Dressing an Exposed Strand: Nanobody Design Against a Transposase-Family Protein

How does a binder hold a surface that is half strand, half helix? The target, a transposase family protein from Gammaproteobacteria (perhaps one domain of it), offers a strand whose outer edge has backbone groups free to pair. Its side chains alternate between greasy and charged. Beside it lies a helix mixing acid, base and hydrophobic patches. A binder must pair with the strand, satisfy the charges and fill the greasy gaps at once.

Every structure and every outcome discussed here is the output of a structure prediction model, not a laboratory measurement.

Target sequence: MTWKVEYKLSDILLLTICAVISGAEGWEDIEDFGETHLDFLKQYGDFENGIPVHDTIARVVSCISP
Starting nanobody sequence: QVQLVESGGGLVQAGGSLRLSCAASGSISAVPMPGWYRQAPGKERELVAAIDVLGLIDYADSVKGRFTISRDNAKNTVYLQMNSLKPEDTAVYYCNFLVIERIGGSLRLYEYWGKGTPVTVSS

In silico complex, binder last:
């Protein structure tokens, strides 16, 4: 049985940027920021499926790094 | 639709080995980024191993030198060879594929999870 979860890439980037500006250190802090401030983030993004786990955030952001 | 078929879990004595497999089937329009996560009782799910879009591999520190992730792109299958198993490796292991697709003017991340396969390492 397979689960599928969808996130907008723009939402993950918004989360990461907002968390880093707010002083997040590392991917666990970014996840915690997203979980704690989800209502704020939903004012600017969709976040229909909430916040991915920090390792998933790290994998996605690392793949986009120029 | 993408389906993930996992196999290879079970019960093993400490020091033993297991090989997990996860075959992806269905339509995938972007290169998947495979990985394995695990979750032990009372703990958060953690990344064990992943392969990125460039083929670079990342391992959790606790498994380096003991576990090897690999894939067969022709079969859309990812493997986790687990050697020198310890009781601390006891967990449910989840196959995970990340796929990035452009839908209209938006990039979407799809995260596919297998059902999980239990691994128990007895002392």
């Amino acid at each position: 049985m397979t689960w599928k979860v969808e996130y907008k890439l723009s939402d993950i980037l918004l989360l990461t940027i907002c968390a880093v500006i707010s002083g997040a250190e590392g991917w666990e802090d970014i996840e915690d920021f997203g979980e704690t401030h989800l209502d704020f983030l939903k004012q600017y993004g969709d976040f229909e499926n909430g916040i991915p786990v920090h390792d998933t955030i790290a994998r996605v952001v690392s793949c986009i790094s120029p | 639709q993408v389906q993930l078929v996992e196999s290879g879990g079970g019960l093993v004595q400490a020091g033993g080995s297991l090989r997990l497999s996860c075959a992806a089937s269905g339509s995938i329009s972007a290169v998947p980024m495979p990985g394995w996560y695990r979750q032990a009782p009372g703990k958060e799910r953690e990344l064990v191993a992943a392969i990125d879009v460039l083929g670079l591999i990342d391992y959790a520190d606790s498994v380096k030198g003991r576990f090897t992730i690999s894939r067969d792109n022709a079969k859309n299958t990812v493997y986790l060879q687990m050697n020198s198993l310890k009781p601390e490796d006891t967990a449910v292991y989840y196959c995970n594929f990340l796929v990035i697709e452009r839908i209209g003017g938006s990039l979407r991340l799809y995260e596919y999870w297998g059902k999980g396969t239990p691994v128990t390492v007895s002392s």

Residues are numbered sequentially along each chain, not by an antibody scheme. In the starting design, the nanobody's third loop (CDR3) runs along the target strand: binder Leu107, Leu109, Glu111 and Trp113 pair backbone to backbone with target Leu9, Tyr7, Val5 and Trp3. Between them, binder Arg108, Tyr110 and Tyr112 meet target Lys8, Glu6, Lys4 and Thr2. Elsewhere, binder Met33, Tyr37, Leu47, Val53, Asn96 and Leu98 face the helix around target Asp55, Thr56, Arg59 and Cys63. Each design below is compared with the parent, the best design so far.

1. What happens with tyrosine in place of Leu109, in the middle of CDR3? The leucine pairs with the backbone of target Tyr7, and its side chain nestles among target Tyr7, Ile12 and Val60.
Prediction: the mutation is predicted to destabilize the complex, and the parent stays. The model gives no reliable placement for the new ring, so its contacts cannot be described. Tyrosine is larger and more polar than leucine, which may suit this greasy spot poorly.

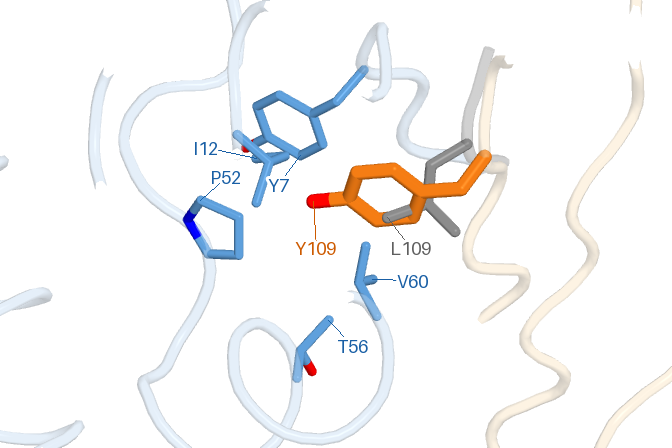
Tyrosine in place of binder Leu109, near target Tyr7, Ile12, Pro52, Thr56 and Val60, with the old side chain gray, the new one orange and the target's residues blue. These views use one predicted model apiece and draw its polar contacts as dashes; the description keeps to bonds found in a majority of the models.

2. Suppose three CDR3 residues change together: aspartate in place of Leu98, tyrosine in place of Leu107 and tyrosine in place of Leu109. Leu98 lies against target Thr56 and Arg59, Leu107 pairs with and covers target Leu9, and Leu109 sits as before. Does the set help?
Prediction: this design is inferior to the parent by the score, and none of it is kept. All three new side chains are placed without confidence. The tyrosine at 109 also did worse alone, so it may contribute here, but the shares of the other two cannot be separated.

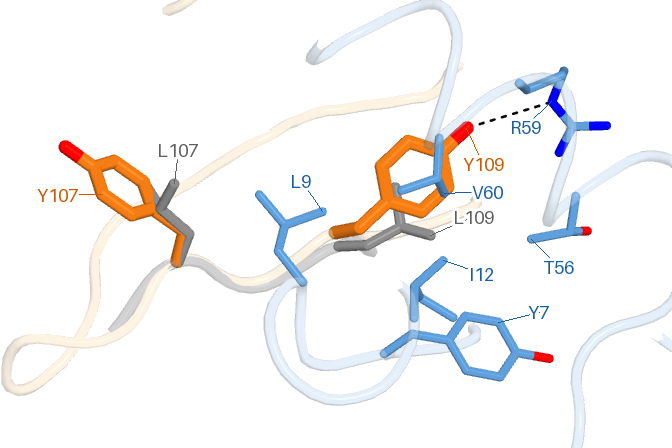
Tyrosines in place of binder Leu107 and Leu109, near target Tyr7, Leu9, Ile12, Thr56, Arg59 and Val60.

3. Can proline stand in place of Gly35, at the end of the first loop (CDR1)? The glycine, with no side chain, only grazes target Arg59.
Prediction: the complex is predicted to be strongly destabilized, and the parent remains. The proline's position is uncertain, so no new contact can be claimed. One likely reason is size: anything replacing glycine adds bulk near Arg59.

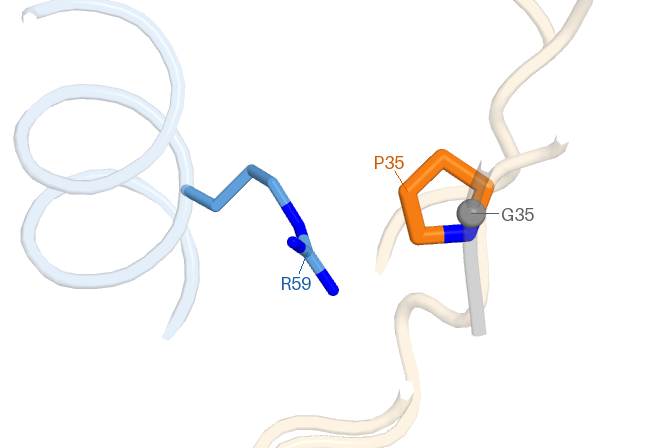
Proline in place of binder Gly35, near target Arg59.

4. What does one more carbon do in the second loop (CDR2), with leucine in place of Val53? The valine rests against target Cys63.
Prediction: almost nothing changes by the score, and the parent is retained. Leu53 still meets Cys63, while binder Met33 loses its side-chain contact with target Arg59 and binder Trp113 its contact with target Trp3. Leucine and valine are both hydrophobic, which probably explains the near tie.

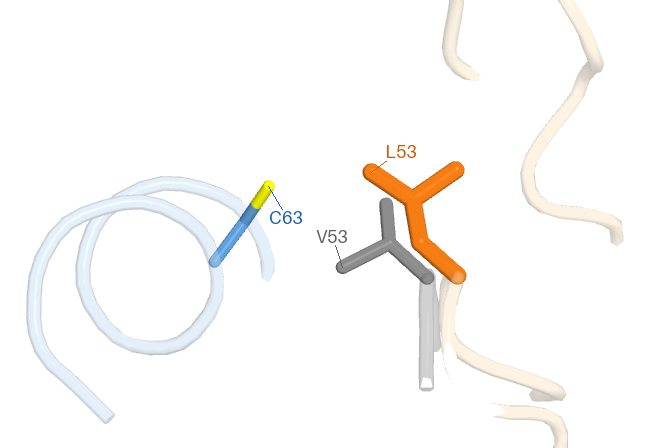
Leucine in place of binder Val53, near target Cys63.

5. Now consider isoleucine in place of Val53 together with arginine in place of Asn96. Val53 touches target Cys63, and Asn96, in CDR3, hydrogen-bonds to target Arg59. How does the pair fare?
Prediction: this design is far inferior by the score, so neither mutation is carried forward. Neither new side chain has a dependable placement. Arginine would bring a second positive charge towards Arg59, a plausible source of repulsion, though the pair was not tested apart.

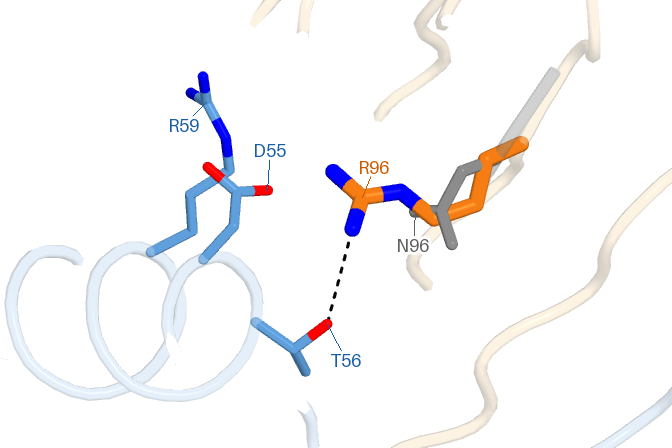
Arginine in place of binder Asn96, near target Asp55, Thr56 and Arg59.

6. What if phenylalanine takes the place of Gly35, arginine the place of Tyr110 and glutamine the place of Glu111? Gly35 skims target Arg59; Tyr110 lies against target Lys4 and Glu6; Glu111 pairs with the backbone of target Val5 and hydrogen-bonds to target Thr56.
Prediction: a large destabilization is predicted, and the parent stands. The new contacts are unresolved. Phenylalanine adds much bulk where glycine had none, which may matter, but the three mutations share the blame in unknown proportions.

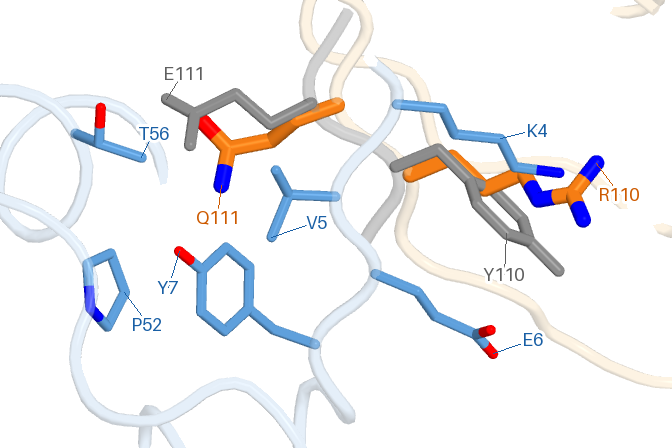
Arginine in place of binder Tyr110 and glutamine in place of Glu111, laid onto the earlier design's pose near target Lys4, Val5, Glu6, Tyr7, Pro52 and Thr56.

7. How does the complex respond to glycine in place of Pro34 in CDR1, combined with valine in place of Leu109? Pro34 sits at the fringe of target Arg59, while Leu109 fills the space among target Tyr7, Ile12 and Val60.
Prediction: the pair is predicted to destabilize the complex, and the parent is unchanged. Val109 keeps its backbone pairing with Tyr7 and its greasy neighbors, adding Leu9. The losses fall elsewhere: binder Met33's contact with Arg59, binder Tyr37's hydrogen bond to target Thr56, and the bond from binder Leu47's backbone to target Asp55. Which mutation causes them is not resolved.

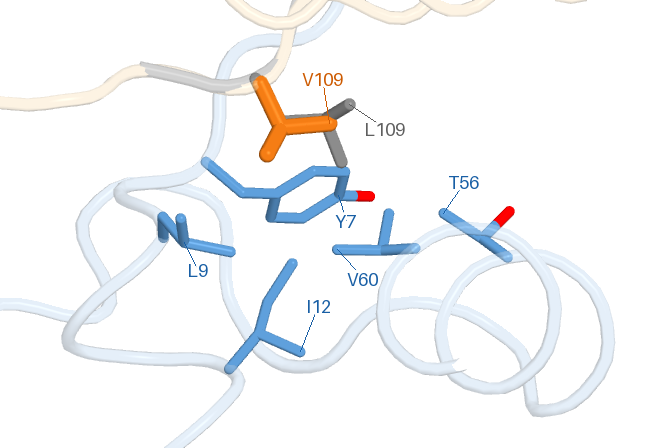
Valine in place of binder Leu109, near target Tyr7, Leu9, Ile12, Thr56 and Val60.

8. What follows from reversing a charge, with arginine in place of Glu111? This CDR3 glutamate pairs with the backbone of target Val5 and also hydrogen-bonds to target Thr56.
Prediction: the mutation is far inferior by the score, and the glutamate stays. Where the arginine goes is unclear. It is larger and oppositely charged, so it probably cannot replace the glutamate's fit beside Thr56.

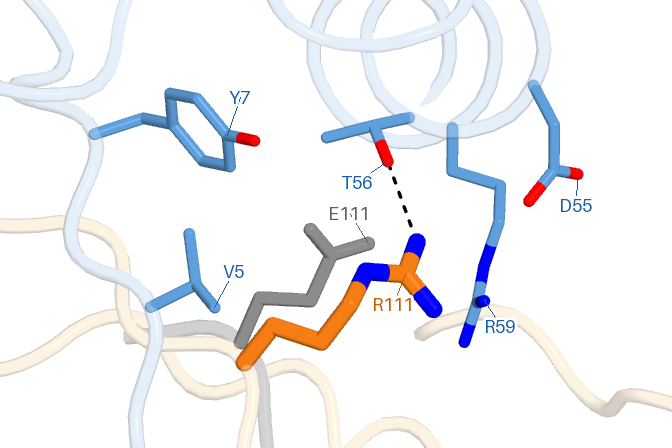
Arginine in place of binder Glu111, near target Val5, Tyr7, Asp55, Thr56 and Arg59.

9. What do two polar side chains do on the strand, with glutamate in place of Leu107 and histidine in place of Tyr110? Leu107 pairs with target Leu9 and covers it; Tyr110 lies over target Lys4 and Glu6.
Prediction: this design is superior by the score and becomes the new parent, carrying both mutations. Glu107 keeps the pairing and contact with Leu9, His110 still touches Lys4 and Glu6, and binder Arg108 gains contact with Glu6. Histidine, smaller than tyrosine and polar, may suit the charged pair, but the two mutations cannot be credited separately.

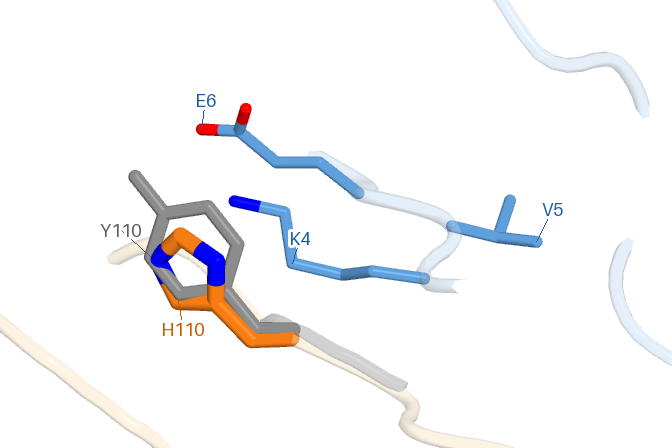
Histidine in place of binder Tyr110, near target Lys4, Val5 and Glu6.

10. Does CDR1 accept valine in place of Pro34? In the parent, this proline makes only marginal contact with target Arg59.
Prediction: the complex is predicted to be strongly destabilized, and the proline is kept. The valine has no trustworthy placement. So slight a contact does not explain so large a loss, and the cause is left open.

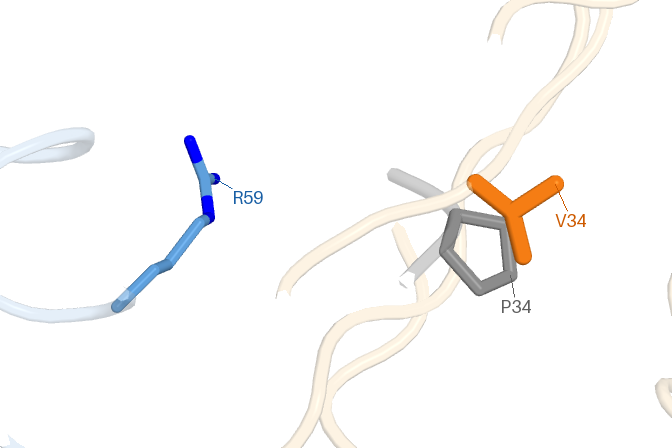
Valine in place of binder Pro34, near target Arg59.

11. What does an aromatic ring do in CDR3, with tyrosine in place of Asn96? The asparagine hydrogen-bonds to target Arg59.
Prediction: by the score this design is far inferior, and the parent holds. The tyrosine's contacts are not resolved. It is much larger than asparagine, so crowding beside Arg59 is a reasonable inference.

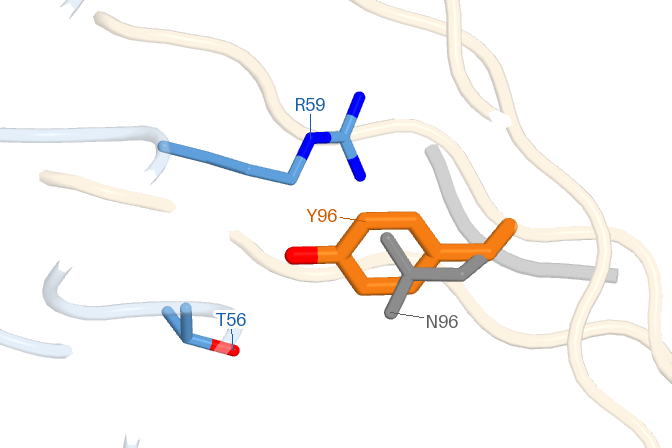
Tyrosine in place of binder Asn96, near target Thr56 and Arg59.

12. Consider three neighbors on the strand: valine in place of Arg108, isoleucine in place of Leu109 and tryptophan in place of Tyr112. Arg108 forms a salt bridge with target Glu6 and lies along Lys8; Leu109 pairs with target Tyr7 and reaches Ile12 and Val60; Tyr112 covers target Lys4. Is the exchange worthwhile?
Prediction: the trio is predicted to stabilize the complex, and all three mutations join the new parent. Val108 still touches Glu6, though without the salt bridge. Ile109 keeps the pairing and meets Tyr7, Leu9 and Val60, and Trp112 stays on Lys4. Binder Ile100 now reaches target Cys63 and His110 hydrogen-bonds to Glu6, while binder Tyr37 loses a bond to the backbone of Thr56. Tryptophan's larger aromatic surface beside Lys4 may help, but no single mutation can take the credit.

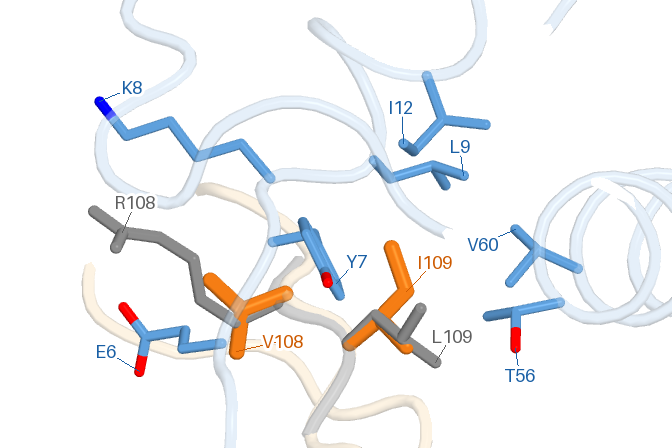
Valine in place of binder Arg108 and isoleucine in place of Leu109, near target Glu6, Tyr7, Lys8, Leu9, Ile12, Thr56 and Val60.

13. What happens with isoleucine in place of Val108 and proline in place of Ile109? Val108 touches target Glu6; Ile109 pairs with the backbone of target Tyr7 and covers Leu9 and Val60.
Prediction: this design is far inferior by the score, and the parent persists. Neither replacement is placed with confidence. Proline is poorly suited to backbone pairing within a strand, which is a likely reason, although the isoleucine's share is unknown.

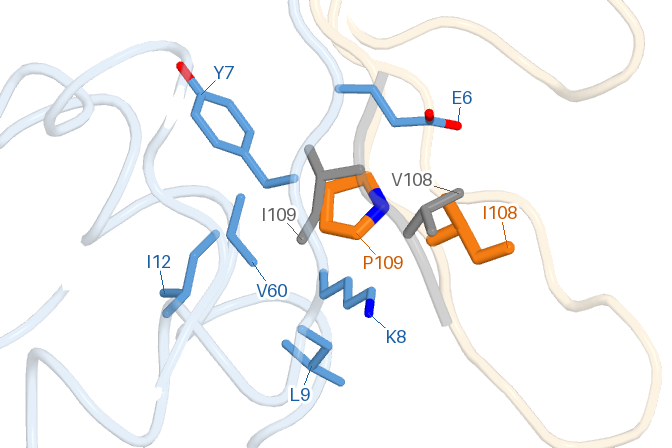
Isoleucine in place of binder Val108 and proline in place of Ile109, near target Glu6, Tyr7, Lys8, Leu9, Ile12 and Val60.

14. Can a ring serve the helix side of CDR3, with phenylalanine in place of Ile100? The isoleucine touches target Cys63.
Prediction: the mutation is predicted to stabilize the complex and is carried into the new parent. Phe100 touches both Val60 and Cys63. Binder Tyr37 regains its hydrogen bond to the backbone of Thr56 and Val108 meets Lys8, though Ile109 loses its side-chain contact with Tyr7. The larger hydrophobic ring probably covers more of this greasy patch, and here the mutation stands alone, so the credit is its own.

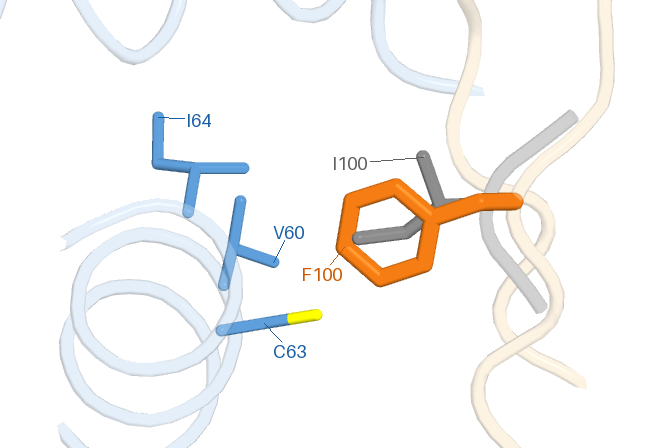
Phenylalanine in place of binder Ile100, near target Val60, Cys63 and Ile64.

15. What do new charges do, with isoleucine in place of Pro32, arginine in place of Val108 and aspartate in place of His110? Pro32 has no steady contact with the target; Val108 lies against target Glu6 and Lys8; His110 touches Lys4 and Glu6 and hydrogen-bonds to Glu6.
Prediction: a large destabilization is predicted, and nothing is kept. Arg108 gains a salt bridge with Glu6 and Asp110 one with Lys4, yet Asp110 also sits close to Glu6, and Tyr37 again loses its bond to the backbone of Thr56. Repulsion between the two acids may contribute, but the mutations were not separated.

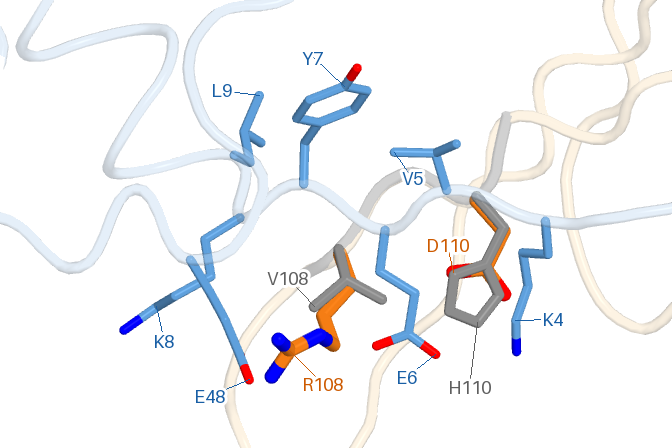
Arginine in place of binder Val108 and aspartate in place of His110, near target Lys4, Val5, Glu6, Tyr7, Lys8, Leu9 and Glu48.

16. Is leucine in place of Met33 any different in CDR1? The methionine's backbone hydrogen-bonds to target Arg59, and its side chain touches Arg59 and Cys63.
Prediction: the score hardly moves, and the parent is retained. Leu33 keeps the backbone bond but loses the side-chain contacts. Binder Leu98 also leaves Thr56, and binder Glu44 comes near target Glu31, a like charge. The preserved backbone bond may explain why so little changes.

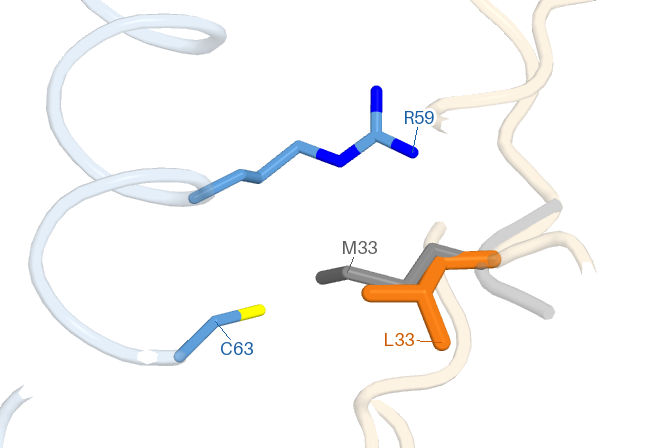
Leucine in place of binder Met33, near target Arg59 and Cys63.

17. How do lysine in place of Val108, valine in place of Ile109 and methionine in place of Trp112 behave together? Val108 touches target Glu6 and Lys8, Ile109 pairs with target Tyr7 and covers Leu9 and Val60, and Trp112 spans target Thr2 and Lys4.
Prediction: this design is far inferior by the score, and the parent stays. Yet Lys108 gains a salt bridge with Glu6, Val109 keeps its partner's contacts, and binder Glu111 touches Tyr7. Met112 holds Lys4 but loses Thr2, and His110 loses its bond to Glu6. These modest losses do not fully explain so large a drop.

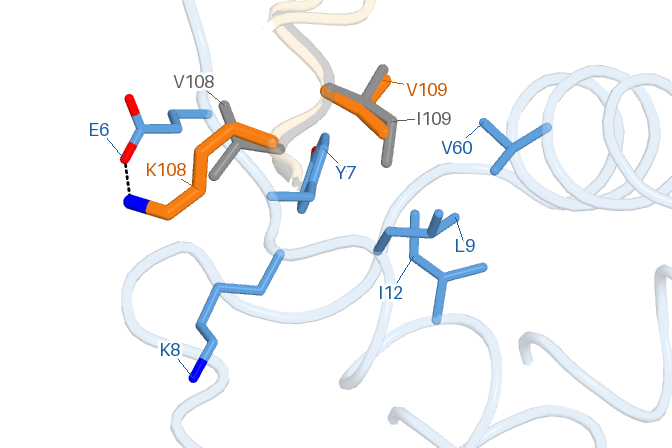
Lysine in place of binder Val108 and valine in place of Ile109, near target Glu6, Tyr7, Lys8, Leu9, Ile12 and Val60.

18. What does a long, charged side chain do, with arginine in place of Gly35? The glycine only skirts target Arg59.
Prediction: the complex is predicted to be strongly destabilized, and the glycine remains. Arg35 forms a salt bridge with target Asp55 but crowds Arg59, a like charge. Binder Glu111 gains a salt bridge with Arg59 and Tyr37 a bond to Asp55, while the bond from binder Leu4's backbone to Thr2 and Tyr37's bond to the backbone of Thr56 are lost. Added bulk and repulsion at Arg59 plausibly outweigh the new salt bridges.

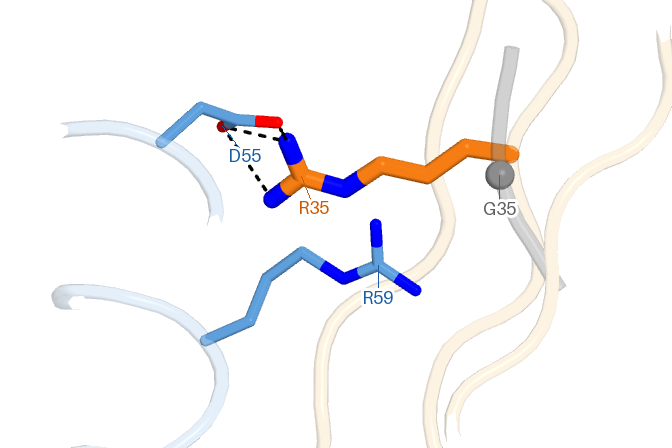
Arginine in place of binder Gly35, near target Asp55 and Arg59.

The best design overall is therefore the parent left by the phenylalanine mutation. It carries Phe100, Glu107, Val108, Ile109, His110 and Trp112, and by the score it is far superior to the start.

Final nanobody sequence: QVQLVESGGGLVQAGGSLRLSCAASGSISAVPMPGWYRQAPGKERELVAAIDVLGLIDYADSVKGRFTISRDNAKNTVYLQMNSLKPEDTAVYYCNFLVFERIGGSEVIHEWWGKGTPVTVSS

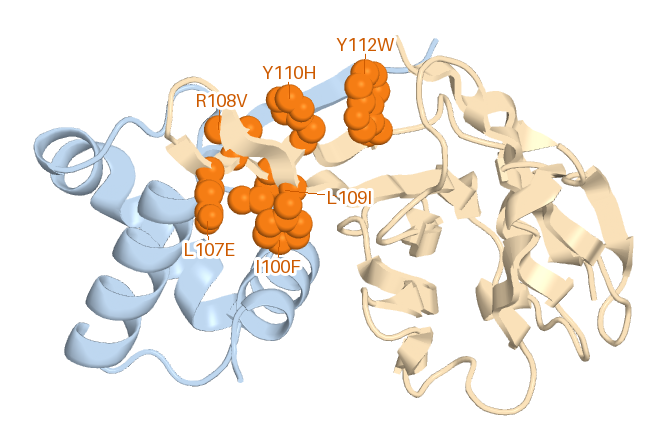
The whole final complex, target pale blue and binder pale orange, with the side chains that differ from the start shown as orange spheres.

What does this target want from a binder? The predictions favor a CDR3 strand that pairs with target residues Trp3 to Leu9. At binder position 109, leucine or isoleucine fits; tyrosine alone does worse, while valine and proline appear only in losing combinations. Glu111 is best kept, since arginine alone costs much. At 108, 110 and 112, valine, histidine and tryptophan belong to the best design, but they arrived in groups, so their separate worth is unproven. A salt bridge to Glu6 is no guarantee of a better design.

Facing the helix, the clearest gain is a large hydrophobic ring at 100, over Val60 and Cys63. Asn96 should stay small and polar beside Arg59. Gly35 should stay glycine: proline and arginine each fail alone, and phenylalanine fails in company. Pro34 is also best left, though the contacts do not say why. Positions 33 and 53 tolerate leucine without clear gain. Above all, the predictions advise against adding bulk or positive charge near Arg59, and against counting a new salt bridge as progress without asking what it displaces.